Scientist: What surface does the binder cover on this target, a BFN domain-containing protein from Clostridia?

Colleague: It lies across several largely hydrophobic strands, the neighboring loops and the end of a helix. The binder is a 75-residue minibinder that makes contact mainly through its first and third helices. Every structure and outcome here is computed, and nothing is measured.

Scientist: The target sequence is MIQMVVDKVGLDAESEQAIVLLKDVRGTTMLPIWVGPAEATAIALSIQGMKASRPLTCDLLKEIVDRLEAKVVMVLVTELKEQTYYATLVLGPPGGDNVEVDCRPSDGIALALRADAPIYVSEAVLAEAGVPSDQDSAGPIH

The starting binder is NIYELFLELLRALLKFVGGDPELEEKVEELMEKAEELAEEQEKGEVSPEDFVEFFQEFLEIVREFREEKRKREQQ

In silico complex, binder last:
């Protein structure tokens, strides 16, 4: 499992397609994840530090987790099968073992960003769709 | 613009396919397609099928790169 962060979001309103671009913390690998446009918007708002006027689904999910006094532990992007990405959301209830919930990567990532939880990607997924980088984007000084 | 994001990815990949003229050409051809699709997107002329085909070609190129790298490491 490789820890990654959201680098940017690409959204095409005409084709209703969206890509979330992840990068590993060393900047050696990038991973495009094909997602739905509504979920991509939720992710884009988070990385821009913005909130919608009404709570989005992921905001409600975060509230529910908080009200149950559980913790968002991490999100794991586990598989890529025929252009479909699969993920697992790991939750930590109070006083109990972690619980794993199957989810779309877009939903898991949106929740993870709101909870400041880490995102991990399996090496198998990176072997299928990981693009090597020489860290050209590692200079965000203005 | 989603196709400009893929242009960045393909430029990064192109730096790693040196010594494989056939794969290099495939990467460059997909980059040209991405440039055309980026312009068409500005005009509202891009369809969902265009992206599906583009993304499929992108994944095939990445897979081919990974296979060629593995073969060279075995020799």
């Amino acid at each position: 499992m490789i820890q990654m962060v959201v680098d940017k979001v690409g959204l095409d309103a005409e084709s209703e397609q969206a890509i979330v671009l992840l990068k590993d913390v060393r900047g050696t690998t990038m991973l495009p994840i094909w997602v739905g446009p509504a979920e991509a918007t939720a992710i884009a708002l988070s990385i821009q530090g913005m909130k919608a006027s009404r709570p989005l689904t992921c905001d409600l999910l975060k509230e529910i987790v908080d009200r149950l006094e559980a913790k968002v532990v991490m999100v794991l992007v586990t598989e890529l099968k025929e252009q479909t990405y699969y993920a697992t959301l790991v939750l930590g209830p109070p006083g109990g073992d972690n619980v794993e919930v199957d989810c779309r990567p877009s939903d898991g990532i949106a929740l993870a960003l709101r909870a400041d939880a880490p995102i991990y990607v399996s090496e198998a997924v990176l072997a299928e769709a990981g693009v090597p980088s020489d860290q050209d984007s590692a200079g965000p000084i203005h | 613009n989603i196709y400009e994001l893929f242009l960045e990815l393909l430029r990064a990949l192109l730096k790693f396919v040196g010594g494989d003229p056939e794969l290099e050409e495939k990467v460059e051809e997909l980059m040209e397609k991405a440039e055309e699709l980026a312009e068409e997107q500005e005009k509202g002329e891009v369809s969902p099928e265009d992206f599906v085909e583009f993304f499929q070609e992108f994944l095939e190129i990445v897979r081919e790169f990974r296979e060629e790298k593995r073969k060279r490491e075995q020799q």

Each candidate is compared with the current lead, initially that starting design. What happens with L59->D, in the binder's third helix?

Colleague: It comes out far behind in the prediction. L59 rests against target A129, and with aspartate the binder has no reliable placement. Burying a charge where a hydrophobic side chain sat is a likely cause.

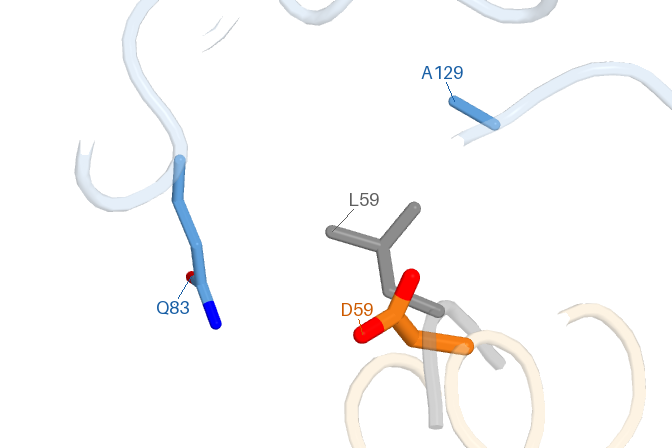
L59->D near target Q83 and A129, with the old side chain gray, the new one orange and target residues blue. In every panel, a dashed line is a polar contact in that particular model; the text counts only contacts that most of the models share.

Scientist: What about F6->L, in the first helix?

Colleague: The prediction puts it about level, so the lead stays. F6 lies against target I19 and P32, whereas leucine only grazes P32. Meanwhile binder F55 picks up target I19 and binder Q56 meets target Q83, which may compensate.

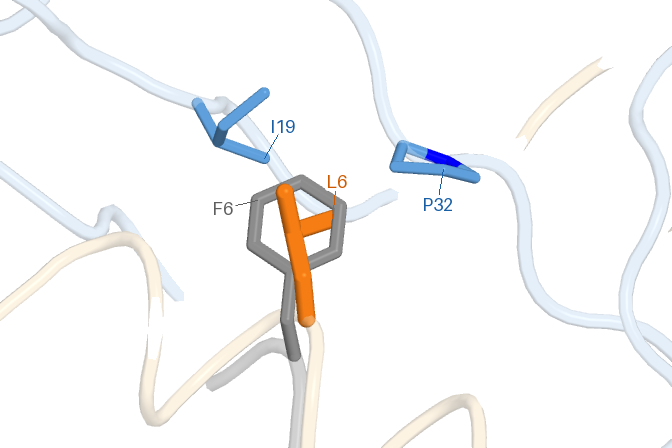
F6->L beside target I19 and P32.

Scientist: And L13->K together with F55->S?

Colleague: That pair lands far behind, with no dependable predicted pose. In the lead, L13 touches target P132 and F55 covers target W34 and Y85. Both edits replace hydrophobic side chains with polar ones, and either could be responsible.

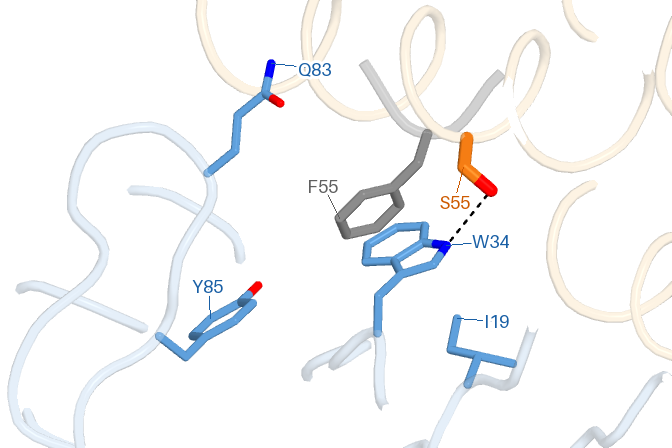
F55->S near target I19, W34, Q83 and Y85.

Scientist: How does a candidate with L5->M, K15->T and Q41->M fare?

Colleague: It comes out behind, and its predicted placement is uncertain. L5 sits against target K8 and I19, K15 forms a salt bridge with target D134, and Q41, in the second helix, touches target D12. Threonine cannot keep that charge pair, but the other edits may matter too.

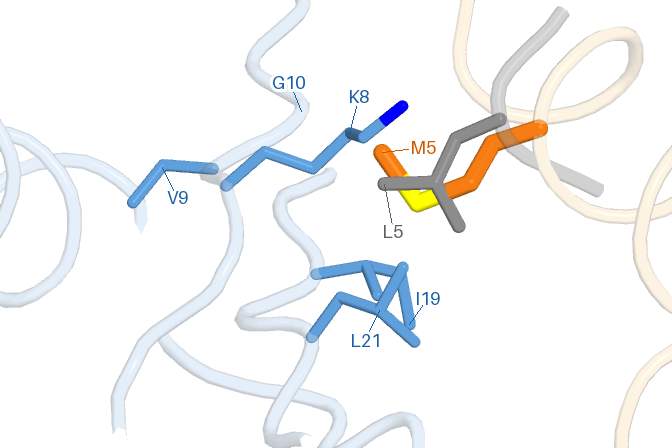
L5->M among target K8, V9, G10, I19 and L21.

Scientist: What does A12->G do in the first helix?

Colleague: It ties with the current lead in the prediction and is not kept. Alanine and glycine both just brush target P132, so the methyl group apparently contributes little.

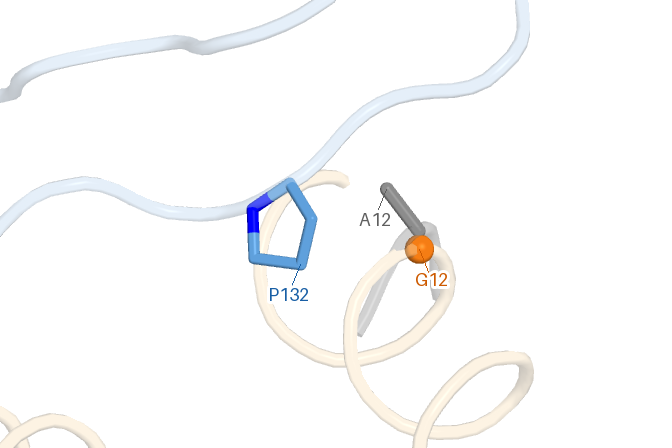
A12->G next to target P132.

Scientist: And A12->Q at the same position?

Colleague: This one comes out ahead in the prediction and becomes the current lead. Where alanine hardly reached the target, glutamine lies against its M30 and S133 and hydrogen-bonds to S133 and the backbone of D134. A longer side chain with a polar tip seems to suit this exposed loop. Binder F16 also gains target D134, and binder Q56 hydrogen-bonds to target Q83.

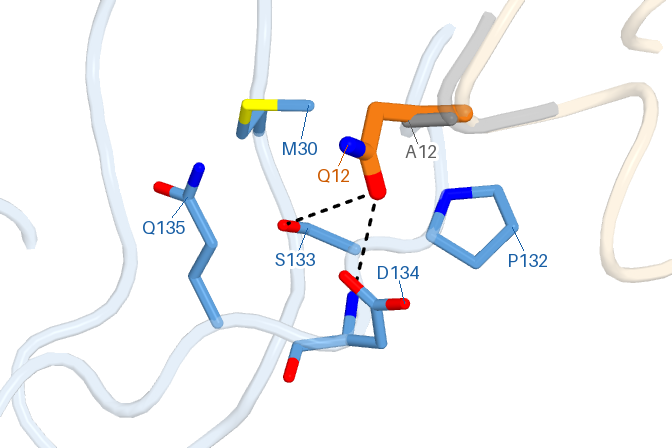
A12->Q with target M30, P132, S133, D134 and Q135.

Scientist: What follows from Q56->S, in the third helix?

Colleague: The predicted result is a draw, and Q56 stays. The shorter serine gives up the hydrogen bond to target Q83 and scarcely reaches it, suggesting that this bond is dispensable.

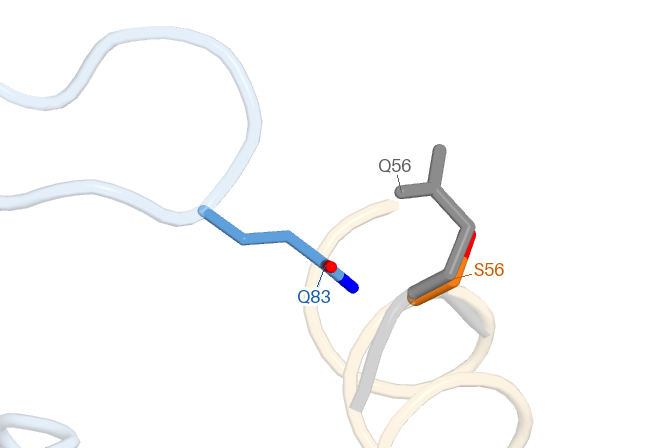
Q56->S beside target Q83.

Scientist: Suppose F16->H, F51->Y and R63->K come together?

Colleague: They fall far behind in the prediction. F16 spans target P132, S133 and D134, while histidine keeps only P132. Tyrosine at 51 retains target Q17 and W34 but loses I19. Lysine at 63 drops arginine's salt bridge to target E128. Binder F6 also leaves target P32. The interface thins in several places, so no single edit can be blamed.

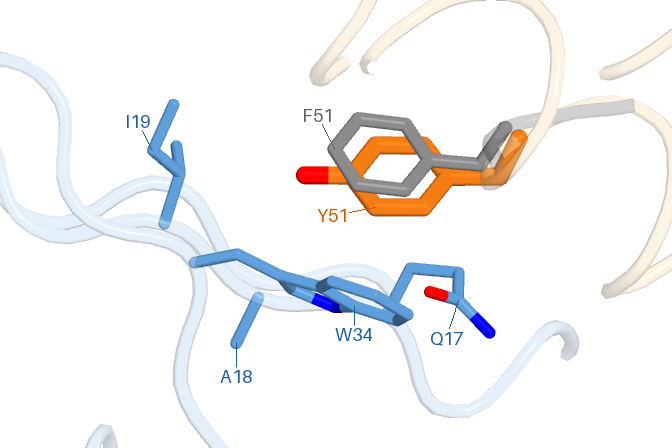
F51->Y near target Q17, A18, I19 and W34.

Scientist: What about F6->R, V52->I and V62->Q?

Colleague: The prediction leaves this candidate far behind, without a trustworthy pose. In the lead, F6 meets target I19 and P32, V52 touches target W34 and bonds through its backbone to Q83, and V62 rests on target A129. Arginine and glutamine bring polar groups to nonpolar contacts, a plausible but unseparated cause.

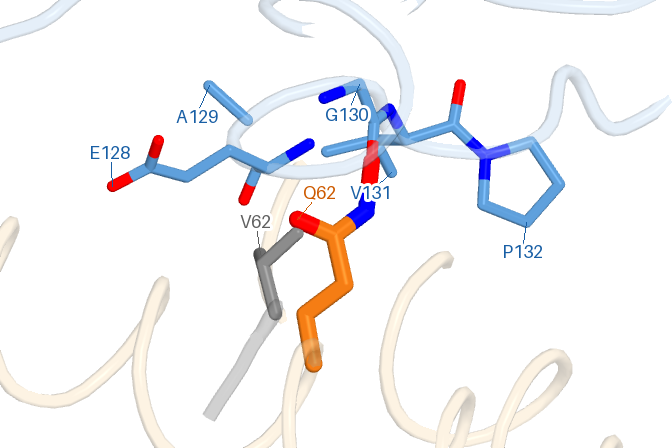
V62->Q near target E128, A129, G130, V131 and P132.

Scientist: How does L59->A compare?

Colleague: Alanine comes out behind in the prediction. In the current lead, L59 reaches target L80, Q83 and A129, but alanine holds no lasting contact. Binder F6 loses target P32 and binder Q56 loses its hydrogen bond, while new contacts appear with target I19 and S15. Being nonpolar is apparently insufficient here without the length to fill the space.

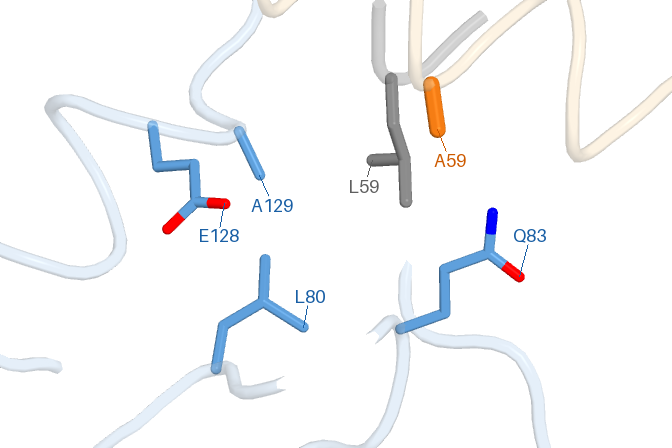
L59->A among target L80, Q83, E128 and A129.

Scientist: What happens with I2->P, F55->K and F58->H?

Colleague: The prediction places them ahead, and all three carry forward. Proline keeps isoleucine's contacts with target G10 and Q17 and adds I19, at the start of a helix, where proline is often tolerated. K55 still lies along target W34 and Q83, probably using its hydrocarbon stem, but loses Y85. H58 only skims target P32 and V131, which phenylalanine covered. Binder F6 moves from target P32 to W34, and binder E8 nears the like-charged target D7. These mixed changes don't clearly explain the gain or show which edit earns it.

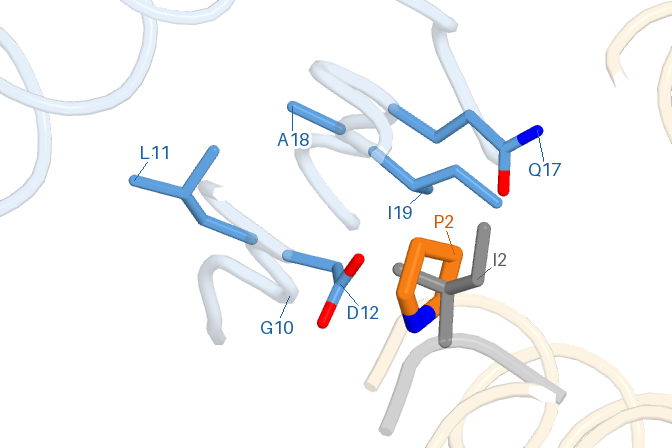
I2->P with target G10, L11, D12, Q17, A18 and I19.

Scientist: And F65->H, further along the third helix?

Colleague: It trails far behind, and the predicted complex becomes unreliable. F65 lies against target P132. Aromatic rings stack well on proline, and the smaller, more polar histidine probably makes a poorer cover.

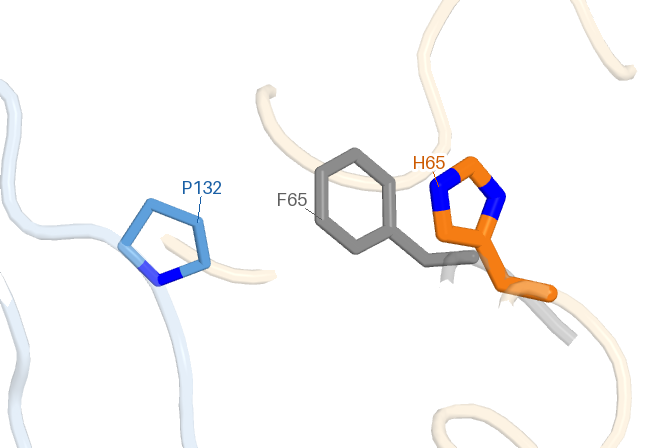
F65->H beside target P132.

Scientist: What comes of P2->L, L5->V and L13->R in the first helix?

Colleague: Together they come out far behind in the prediction. L2 adds target L11, D12 and A18 to proline's contacts, V5 keeps target K8 and I19 but loses G10, and R13 trades target P132 for V131. The binder shifts, pulling its L9 off target M30 and its F16 off target S133 and D134. The gains at one end may not repay that loosening. Both candidates with a charge at 13 fare badly, though neither isolates it.

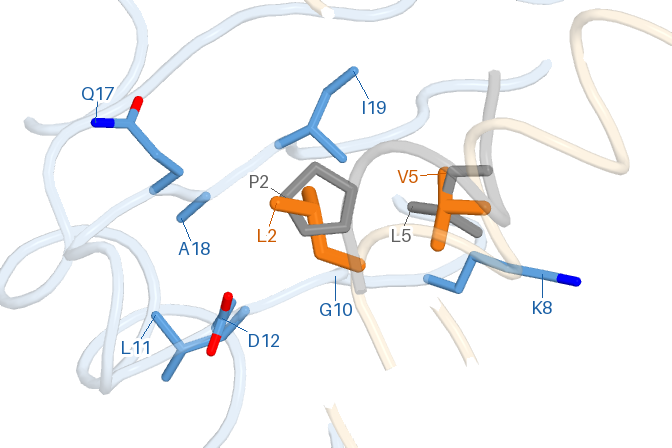
P2->L and L5->V near target K8, G10, D12, Q17 and I19.

Scientist: What about V52->Q with R63->K?

Colleague: In the prediction, the pair comes out behind. Q52 hydrogen-bonds to target Q83, as valine's backbone did, but binder K55 and Q56 lose their contacts with that residue. Position 63 hardly reaches target E128 as either arginine or lysine. The rearrangement around Q83 may be the cost, though the edits aren't separated.

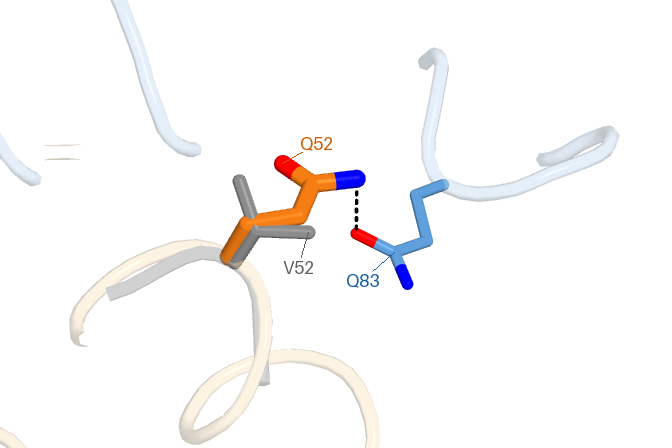
V52->Q next to target Q83.

Scientist: And V52->E with Q56->S?

Colleague: That candidate finishes about even in the prediction, so the lead is unchanged. E52 loses the backbone hydrogen bond to target Q83, S56 keeps a hydrogen bond there, and binder K55 slips away from it. Since contacts are lost here too without penalty, Q83 alone is a doubtful explanation for the previous result.

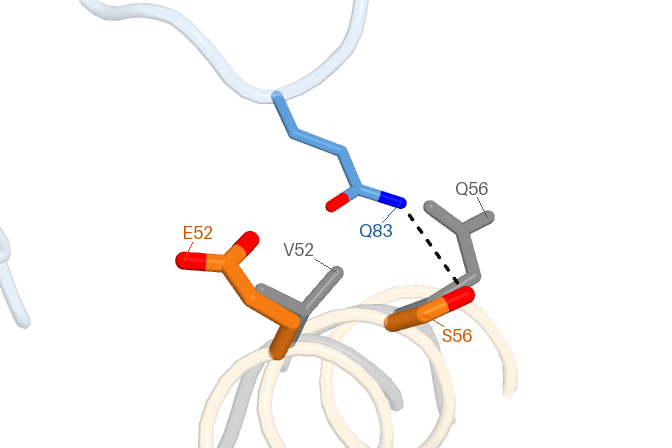
Q56->S and V52->E around target Q83.

Scientist: What does L9->R do, midway along the first helix?

Colleague: It drops far behind, and the prediction finds no convincing placement. L9 nestles among target L21, M30, P32 and V131. That hydrophobic patch offers no partner for a charge, so arginine is probably too polar and too long.

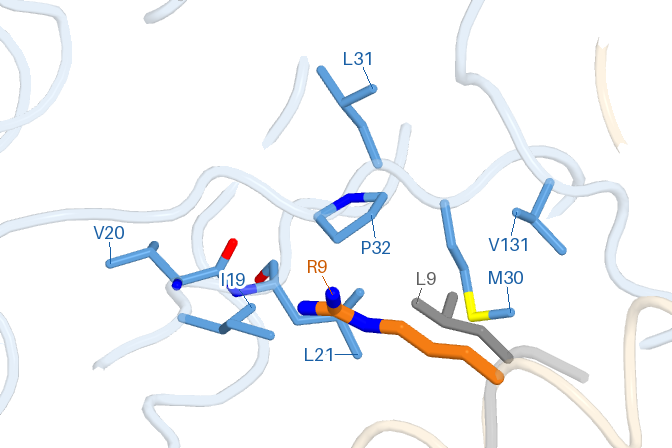
L9->R laid onto the earlier design's pose, near target L21, M30, P32 and V131.

Scientist: How about L5->I with R66->K?

Colleague: This pair comes out ahead in the prediction and forms the new lead. I5 keeps target G10 and I19 and exchanges K8 for L21, a more hydrophobic neighbor. K66 keeps arginine's contact with target A127 and hydrogen bond to the G130 backbone, and adds a bond to the L126 backbone. Free carbonyls at a helix end suit a positive charge. Either edit could supply the gain, which comes despite binder L59 leaving target A129.

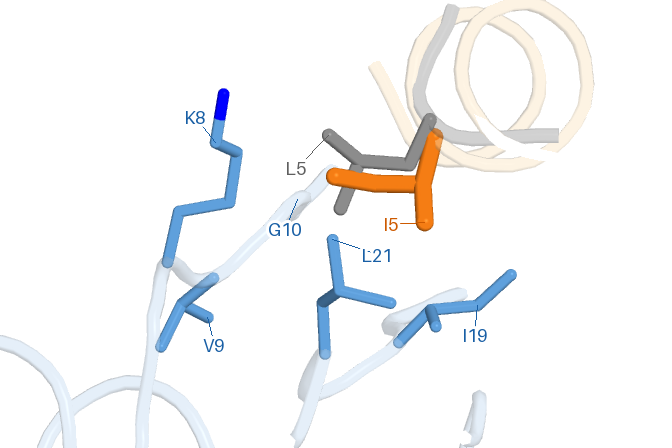
L5->I among target K8, V9, G10, I19 and L21.

Scientist: What happens with Q41->M, V46->L and L59->F?

Colleague: The prediction has them far behind. M41 still touches target D12 but cannot make glutamine's hydrogen bonds to S15 and Q17. Position 46, in a binder loop, goes from grazing target Q17 to grazing S15. F59 adds target Y85 to leucine's W34, L80 and Q83, while binder V52 loses its backbone bond to Q83. This candidate alone cannot apportion the damage.

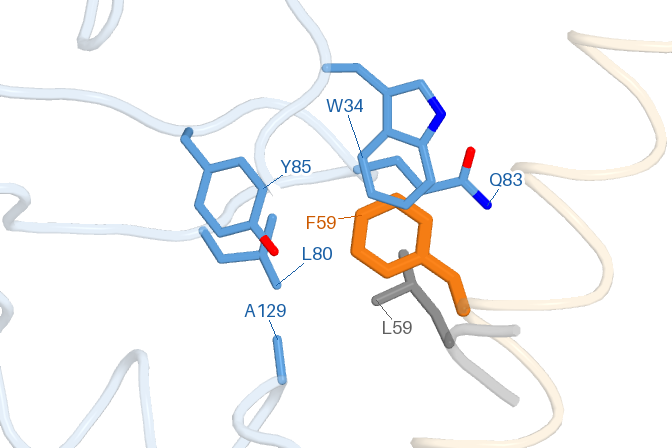
L59->F, from the combined candidate, near target W34, L80, Q83, Y85 and A129.

Scientist: And L59->F by itself?

Colleague: It also comes out far behind, so this edit alone suffices for a large predicted loss. Phenylalanine meets target W34, L80 and Q83 just as leucine does, yet binder Q41 loses its bond to target Q17 and binder V52 its bond to Q83. The rigid ring may disturb how the binder sits. Alongside aspartate and alanine, this suggests a site selective for both size and hydrophobicity.

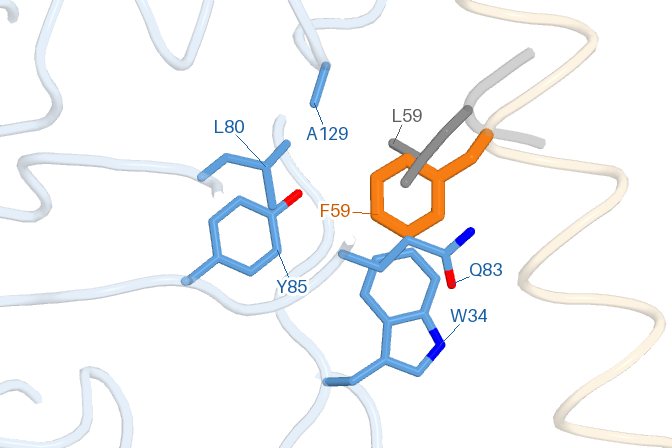
L59->F alone, near target W34, L80, Q83, Y85 and A129.

Scientist: Which design is best overall?

Colleague: The one carrying I2->P, L5->I, A12->Q, F55->K, F58->H and R66->K. It comes out far ahead of the start, with a confidently predicted interface. Its sequence is NPYEIFLELLRQLLKFVGGDPELEEKVEELMEKAEELAEEQEKGEVSPEDFVEFKQEHLEIVREFKEEKRKREQQ

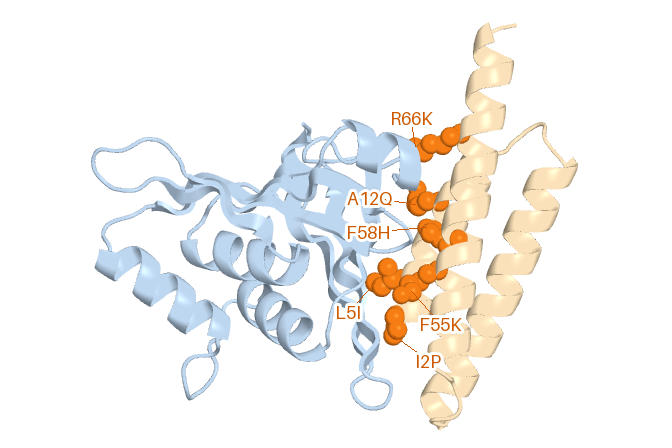
The whole final complex, with the target pale blue, the binder pale orange and side chains that differ from the start as orange spheres.

Scientist: So what does this target want from a binder?

Colleague: The predictions favor a well-fitted hydrophobic center. The clearest cases are leucine at binder 9, against target L21, M30, P32 and V131, leucine at 59, against target W34, L80 and Q83, and phenylalanine at 65, over target P132. Binder I5, F6 and F51 cover target I19, with leucine tolerated at 6. Binder L13 and F16 lie on the target's P132 loop and V62 on its A129, though their importance is inferred only from combined edits.

At the rim, the predictions favor polar side chains that reach the target's backbone, most clearly glutamine at 12. Lysine at 66 fits that pattern, but its contribution is not isolated, nor are those of P2, I5, K55 and H58. Binder K15 and Q41 also make polar contacts, while 52 and 56 tolerate some change.

They disfavor charge at 9 or 59, a smaller or bulkier side chain at 59, histidine at 65 and possibly charge at 13. Extra contacts are not expected to help binding if they unseat the rest of the interface.